The target was the archaeal 6-carboxytetrahydropterin synthase QueD.

Target sequence: MRLCREFYFDSSHFLPNYKGKCETMHGHTYKLEIVVEGEIGNDGMVMDFHKIGDVVEKEVIDKIDHKILNDIIENPTAENIIVWVRGMLDGKLPLYSIKLWEGKGKWAELVCR

Starting nanobody, numbered sequentially along the chain: QVQLQESGGGLVQPGGSLRLSCAASGFTGSIVVMSWVRQAPGEGREWVSRIFVRSGNTYYADSVKGRFTIARDNVKNTLYLLMDSLKSDDTAVYYCARLDIDPALGEADEYWGQGTQVTVSS

The two are predicted to dock like this:
Amino acid sequence: MRLCREFYFDSSHFLPNYKGKCETMHGHTYKLEIVVEGEIGNDGMVMDFHKIGDVVEKEVIDKIDHKILNDIIENPTAENIIVWVRGMLDGKLPLYSIKLWEGKGKWAELVCR
Amino acid sequence: QVQLQESGGGLVQPGGSLRLSCAASGFTGSIVVMSWVRQAPGEGREWVSRIFVRSGNTYYADSVKGRFTIARDNVKNTLYLLMDSLKSDDTAVYYCARLDIDPALGEADEYWGQGTQVTVSS
Repeated sequence: MRLCREFYFDSSHFLPNYKGKCETMHGHTYKLEIVVEGEIGNDGMVMDFHKIGDVVEKEVIDKIDHKILNDIIENPTAENIIVWVRGMLDGKLPLYSIKLWEGKGKWAELVCR
Repeated sequence: QVQLQESGGGLVQPGGSLRLSCAASGFTGSIVVMSWVRQAPGEGREWVSRIFVRSGNTYYADSVKGRFTIARDNVKNTLYLLMDSLKSDDTAVYYCARLDIDPALGEADEYWGQGTQVTVSS
């Protein structure tokens, strides 16, 4: 059985191809989708949704929301943000997948083995 | 054949120090992060520390912050955990873990060592 929690954060980054003094700060509202997988327990749950929320808020959202991503992630493309999220959550949740939207219709997904 | 091998565990008194090592060999994937994870008897696994290989950024569990230091020697391809001010609660088997991205599959792969025992006792 799979459970999904969605999170939103607002972050900015410099455009990676403009190294001159005219580099532009580029901000996004991101949607982060965390999917966990497990067996339904005797309480009828795979995991408490609040517990998933508490872990992701502490380990990911609190560190990147309202931040300049370049200070945290060397080249903060959608792909590299997902890789960082996977690293931060490693060993903390039974992850199935991570999906990140960088605005409407633009997303990346990492499947966890 | 990929391999992670921990060493440097042992018996130490409270307040003492240890340095754990993790040697990696045979890997061809793109490494993302290396971690130390511990497991006390009868307990679940507890994340201790991680280092992002490309950025050098480090993270620590609250229970070890200020006492433990994670470091990586890129030349030797070896991960370290410097443990100071050890307490009885630090008694556990310590595992080295490696997270890779498989560029052909776009999937994350996690590898584990066999563990090294750390015992903190008076």

None of these binders was made or assayed, so all structures and effects on binding are predictions.

The first candidate, E110R, was predicted to be advantageous and became the reference, the design against which further changes were judged. In the binder's CDR3 loop, Glu110 had placed a negative charge beside target Asp90. Arginine formed a salt bridge with that aspartate instead, a gain that apparently outweighed its proximity to the positive charge of target Arg86.

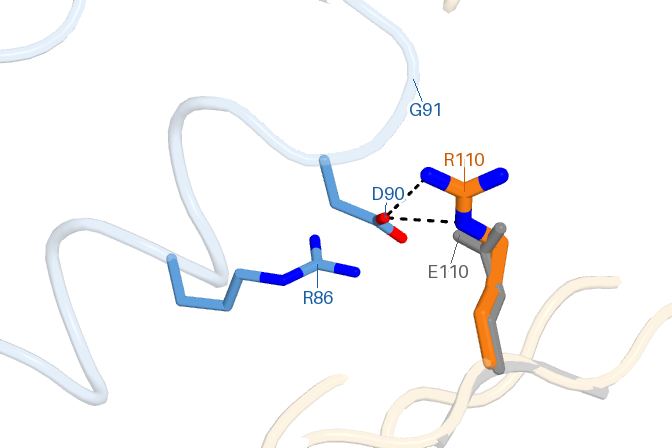
E110R beside target Arg86 and Asp90, with the old side chain in gray, the new one in orange and target residues in blue. Only one of the repeated predictions is pictured each time, with dashes for its possible hydrogen bonds; the discussion ignores those that don't recur across predictions.

R54G+D109H was inferior by the score and was set aside. Glycine removed the salt bridge from CDR2 Arg54 to target Glu74. In CDR3, His109 lay against target Arg113, whereas the aspartate had lacked a steady partner, and binder Glu107 paired with the same arginine. The lost bridge may have mattered more than these gains, but the changes were not separated.

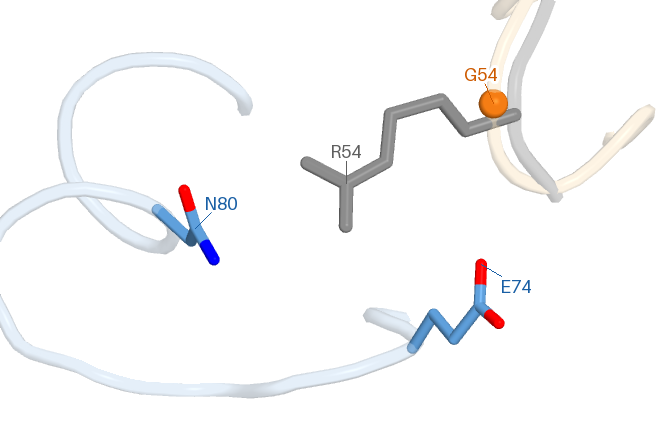
R54G with target Glu74 and Asn80.

V32W+Y59M was predicted to be severely damaging. Val32 in CDR1 had rested on target Val83, and Tyr59 in CDR2 on target Lys63 and Met88. The candidate could not be placed reliably, so crowding by tryptophan and loss of the aromatic ring at position 59 remained possible causes only.

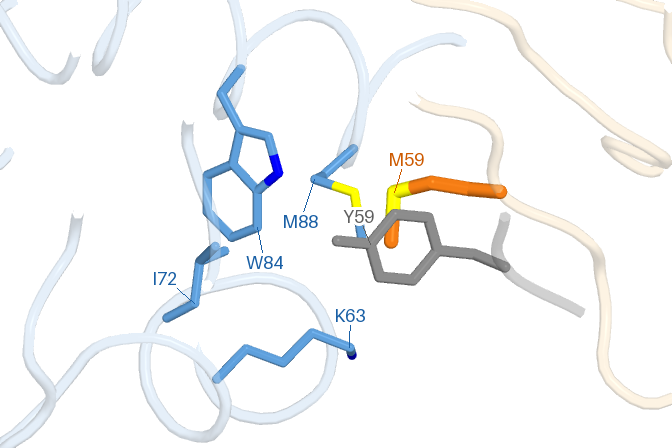
Y59M among target Lys63, Ile72, Trp84 and Met88.

N57I+A108E was predicted to stabilize the complex, and both changes entered the reference. In CDR2, Ile57 traded a hydrogen bond to the backbone of target Ile72 for packing against that residue. In CDR3, Ala108 had only grazed the target, whereas glutamate formed a salt bridge with target Arg86, lay against Cys112 and Arg113, and hydrogen-bonded to the Arg113 backbone. The longer polar side chain seemed to occupy an underused site.

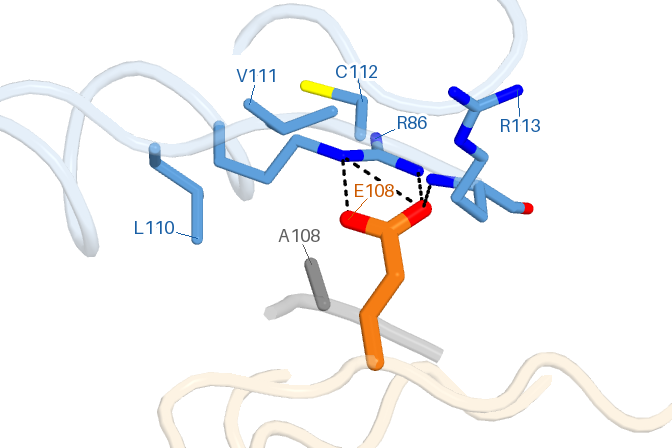
A108E with target Arg86 and the stretch from Leu110 to Arg113.

By the score, I101M was inferior to this reference. Ile101 in CDR3 had touched target Val83, and methionine reached target Arg86 and Leu110 as well. The wider contact did not explain the result, although ordering a flexible chain may cost more than seating a compact, branched one.

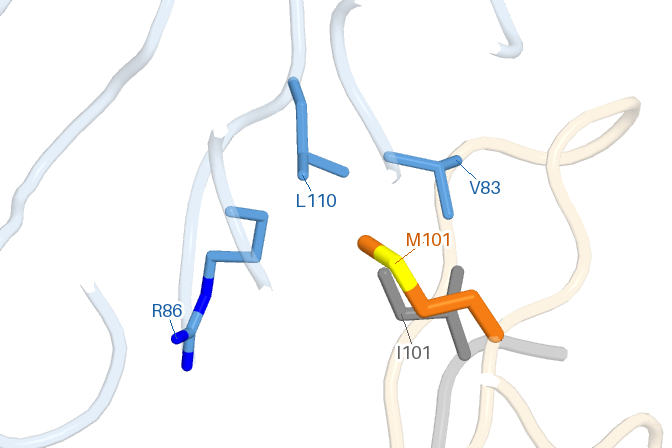
I101M near target Val83, Arg86 and Leu110.

V33N+L99I was predicted to destabilize the complex greatly. Val33 in CDR1 had covered target Gly87, while Leu99 in CDR3 had met target Arg86 and Asp90. No dependable binding geometry emerged. Added polarity at one position or altered branching at the other could have spoiled a close fit to the target helix.

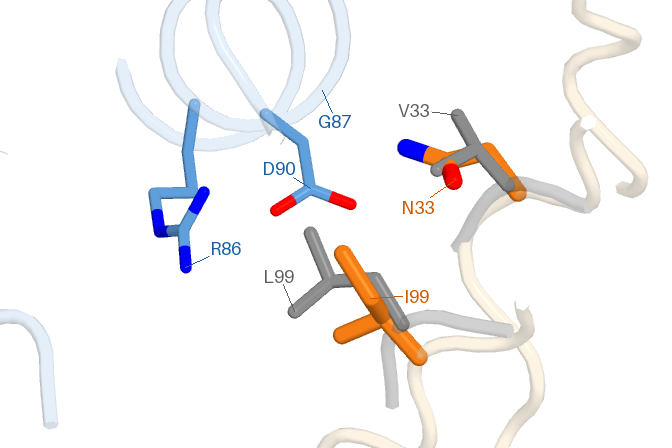
V33N+L99I laid onto the reference pose, with target Arg86, Gly87 and Asp90.

P103L was predicted to be tolerated, with essentially no effect, and the reference kept its proline. That CDR3 residue had made no lasting contact, while leucine reached target Val83. The added hydrophobic contact brought no evident benefit by itself.

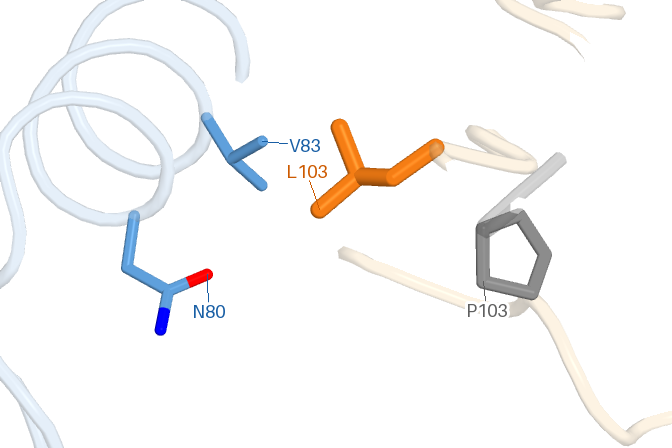
P103L beside target Asn80 and Val83.

The reversion E108A was predicted to be damaging. Alanine still touched target Arg86 but gave up the salt bridge, along with the contacts to target Cys112 and Arg113, and several other contacts shifted. Because binder Ile57 stayed in place, this comparison showed that Glu108 contributed in its own right.

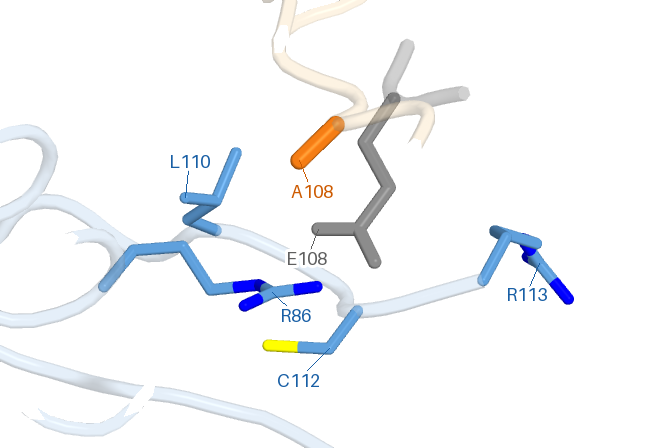
E108A with target Arg86, Cys112 and Arg113.

E108S was inferior by the score. Serine replaced the salt bridge to target Arg86 with a hydrogen bond, and its backbone bonded to those of target Val111 and Arg113. Binder Gly106 gained a backbone bond too. These additions apparently did not make up for the shorter side chain.

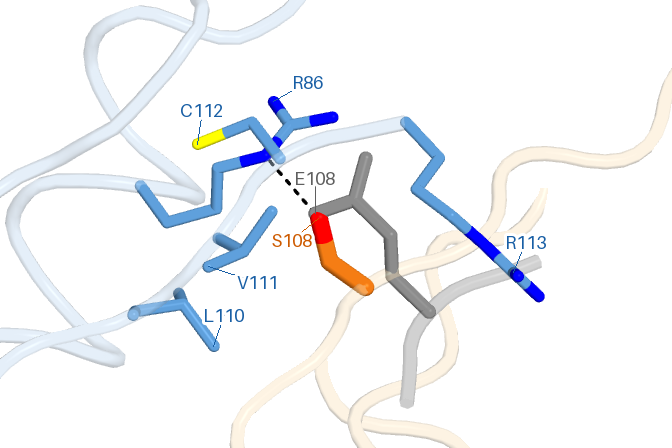
E108S with target Arg86, Val111 and Arg113.

For F52T+L99Y, the prediction was severe damage. Phe52 in CDR2 had spread over target Trp84, Gly87 and Met88, a patch that threonine would struggle to cover. Tyrosine may also have been too large for the place of Leu99 beside target Arg86 and Asp90. Without a trustworthy pose, neither explanation could be preferred.

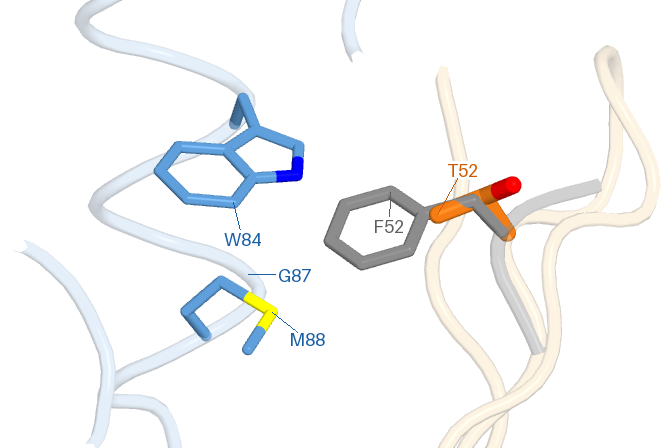
F52T superimposed on the reference pose, with target Trp84, Gly87 and Met88.

P103L+E108Q was superior by the score and became the reference. Unlike proline, Leu103 leaned on target Glu79 and Val83. Gln108 exchanged the salt bridge to target Arg86 for a hydrogen bond, and moved from target Cys112 and Arg113 to pack against Leu110 and bond to the Val111 backbone. Since P103L alone had been neutral, the gain probably came from glutamine, by itself or together with leucine.

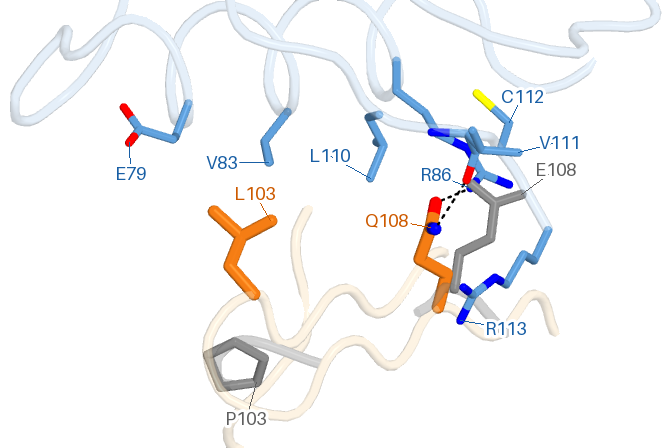
P103L+E108Q with target Glu79, Val83, Arg86, Leu110 and Val111.

L99I on its own was predicted to be highly damaging. Isoleucine kept the contact with target Asp90 but lost that with Arg86, as did nearby binder Ile101. The two isomers differ only in where they branch, so this site appeared to depend on shape as well as hydrophobicity. This change could have sufficed to explain the earlier result with V33N.

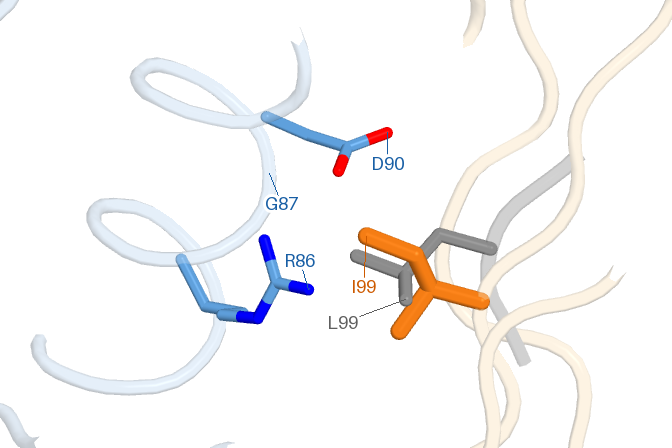
L99I beside target Arg86, Gly87 and Asp90.

Y59I+R110Y was far inferior by the score. It removed both the ring that lay on target Lys63 and Met88 and the positive charge that paired with target Asp90. The model found no convincing arrangement, and the loss could not be divided between the changes.

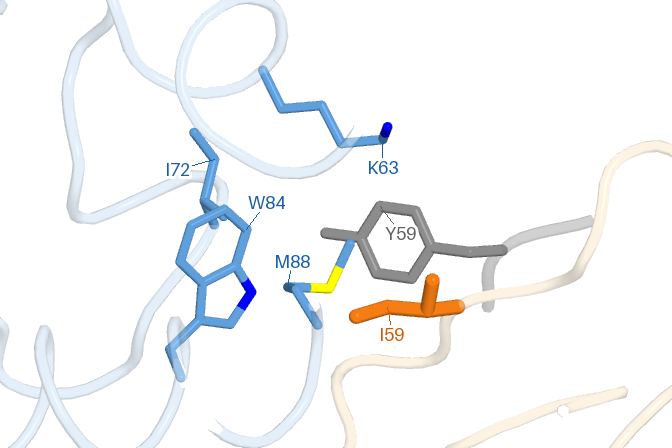
Y59I among target Lys63, Ile72, Trp84 and Met88.

F52T+R110Y was predicted to destabilize the complex strongly. The aromatic cover over target Trp84, Gly87 and Met88 was removed along with the arginine that bridged to target Asp90. Either loss was a plausible cause, but the pose was too uncertain to reveal new contacts.

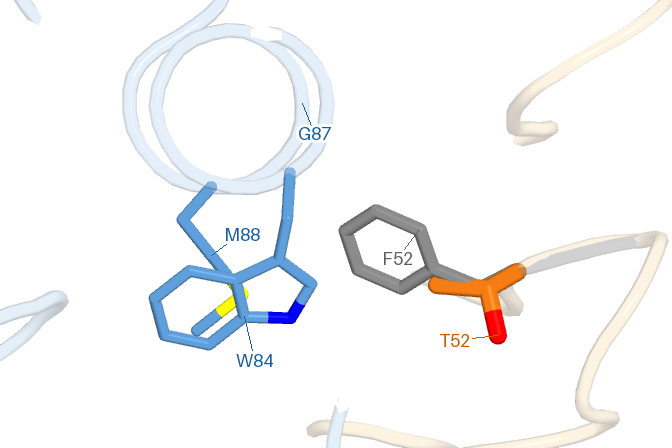
F52T laid onto the reference pose beside target Trp84, Gly87 and Met88.

Y59L+Q108D was predicted to be very damaging. Leu59 retained target Met88 but no longer reached Lys63. Asp108 formed a salt bridge with target Arg86, yet lacked glutamine's packing on target Leu110. Elsewhere, binder Arg54, Ile57 and Asp62 lost their respective contacts with target Glu74, Ile72 and Lys58, suggesting that the CDR2 side of the interface had loosened.

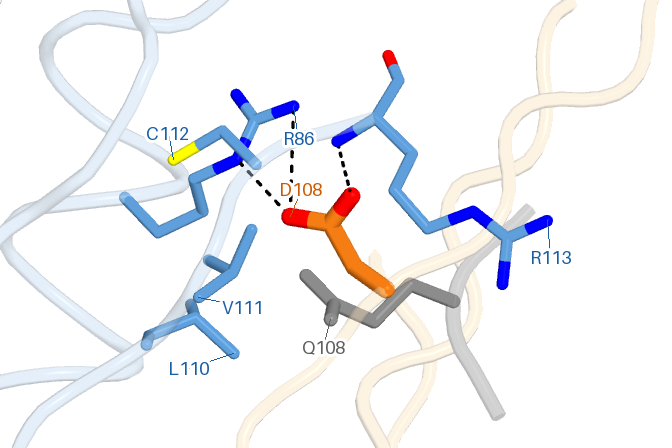
Q108D with target Arg86 and the stretch from Leu110 to Arg113.

By the score, R50K+Y59A was greatly inferior. Arg50 in CDR2 had sat near the like charge of target Lys92, and lysine instead hydrogen-bonded to the backbone of target Gly87 and Asp90. Ala59, however, lost target Lys63 and scarcely reached Met88. The missing tyrosine packing was the more obvious explanation, though it was not isolated.

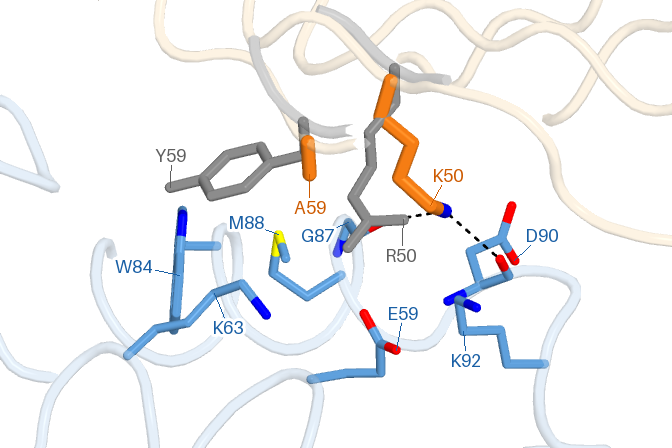
R50K+Y59A with target Lys63, Gly87, Met88, Asp90 and Lys92.

R50Y+Y59F was predicted to destabilize the complex severely. Phenylalanine preserved the ring that had met target Lys63 and Met88 but lacked the hydroxyl, while Tyr50 replaced a flexible cation near target Lys92 with a rigid ring. With no reliable pose, the contacts could not tell which mattered.

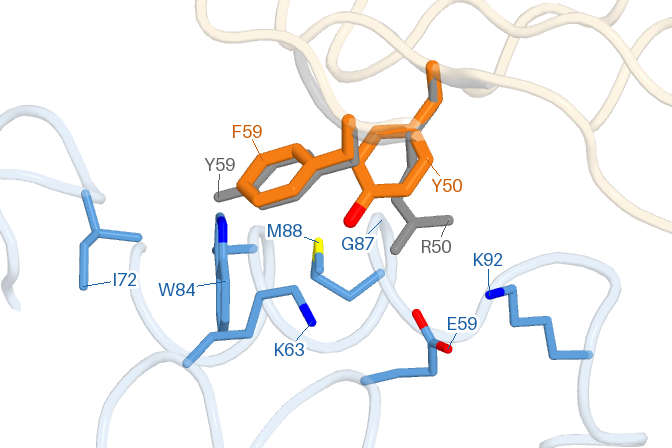
R50Y+Y59F superimposed on the reference pose, with target Lys63, Trp84, Met88 and Lys92.

Q108A was far inferior by the score. Alanine lost the hydrogen bonds to target Arg86 and the Val111 backbone, as well as the packing on target Leu110, leaving only glancing contacts. As with the earlier alanine, a methyl group seemed unable to link the target's helix to its neighboring strand.

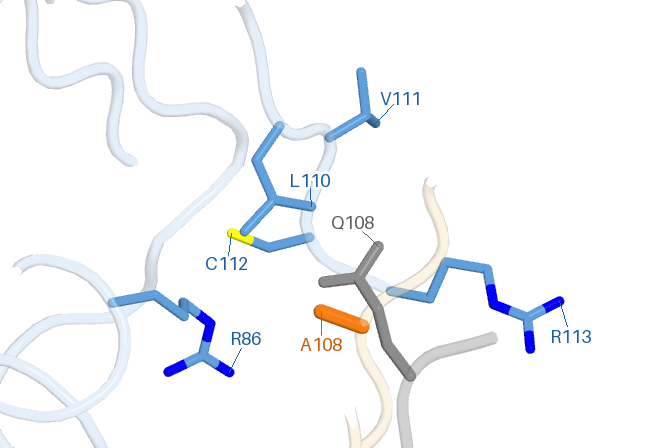
Q108A with target Arg86, Leu110, Val111 and Arg113.

Y59M+Q108Y was predicted to be highly damaging. It took the aromatic ring away from target Lys63 and Met88 and put a bulky one where glutamine had bonded to target Arg86 and Val111. Lost packing and crowding were both conceivable, but no credible pose was available to distinguish them.

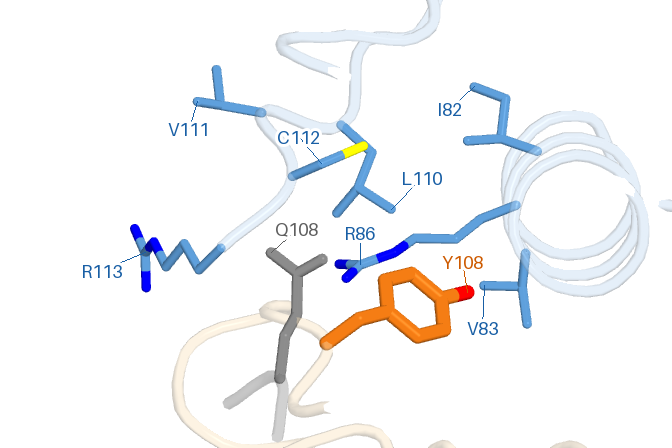
Q108Y laid onto the reference pose, with target Val83, Arg86, Leu110 and Val111.

The best design overall was therefore the reference established by P103L+E108Q. It differed from the start by N57I+P103L+A108Q+E110R, was far superior to it by the score, and had a confidently predicted interface.

Final sequence: QVQLQESGGGLVQPGGSLRLSCAASGFTGSIVVMSWVRQAPGEGREWVSRIFVRSGITYYADSVKGRFTIARDNVKNTLYLLMDSLKSDDTAVYYCARLDIDLALGEQDRYWGQGTQVTVSS

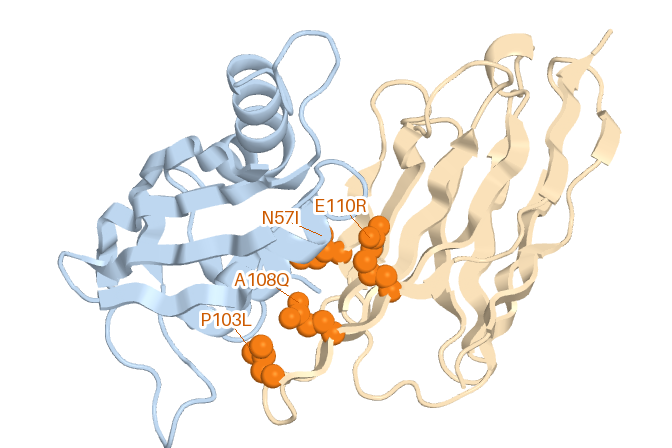
The whole final complex, with the target in pale blue, the binder in pale orange and the side chains that differ from the start as orange spheres.

For this target, the predictions favored nonpolar packing along the helix from Val83 to Met88, surrounded by well-placed polar partners. The clearest preferences lay in the binder's CDR3: leucine over isoleucine at 99, isoleucine over methionine at 101, and arginine over glutamate at 110, facing target Asp90. Position 108 favored a long polar side chain that reached both target Arg86 and the segment from Leu110 to Arg113. Glutamate surpassed alanine and serine there, and glutamine did best alongside binder Leu103.

On the weaker evidence of paired changes, the predictions also favored keeping the binder's aromatic Phe52 and Tyr59 around target Met88, its small Val32 and Val33 against the helix, its Arg50, and its Arg54 opposite target Glu74. Binder Ile57 and Leu103 were accommodated, but neither showed a benefit alone. The predictions argued against shortening residue 108, changing the branching at 99, placing an acid at 110, or assuming that more contacts would mean a better fit.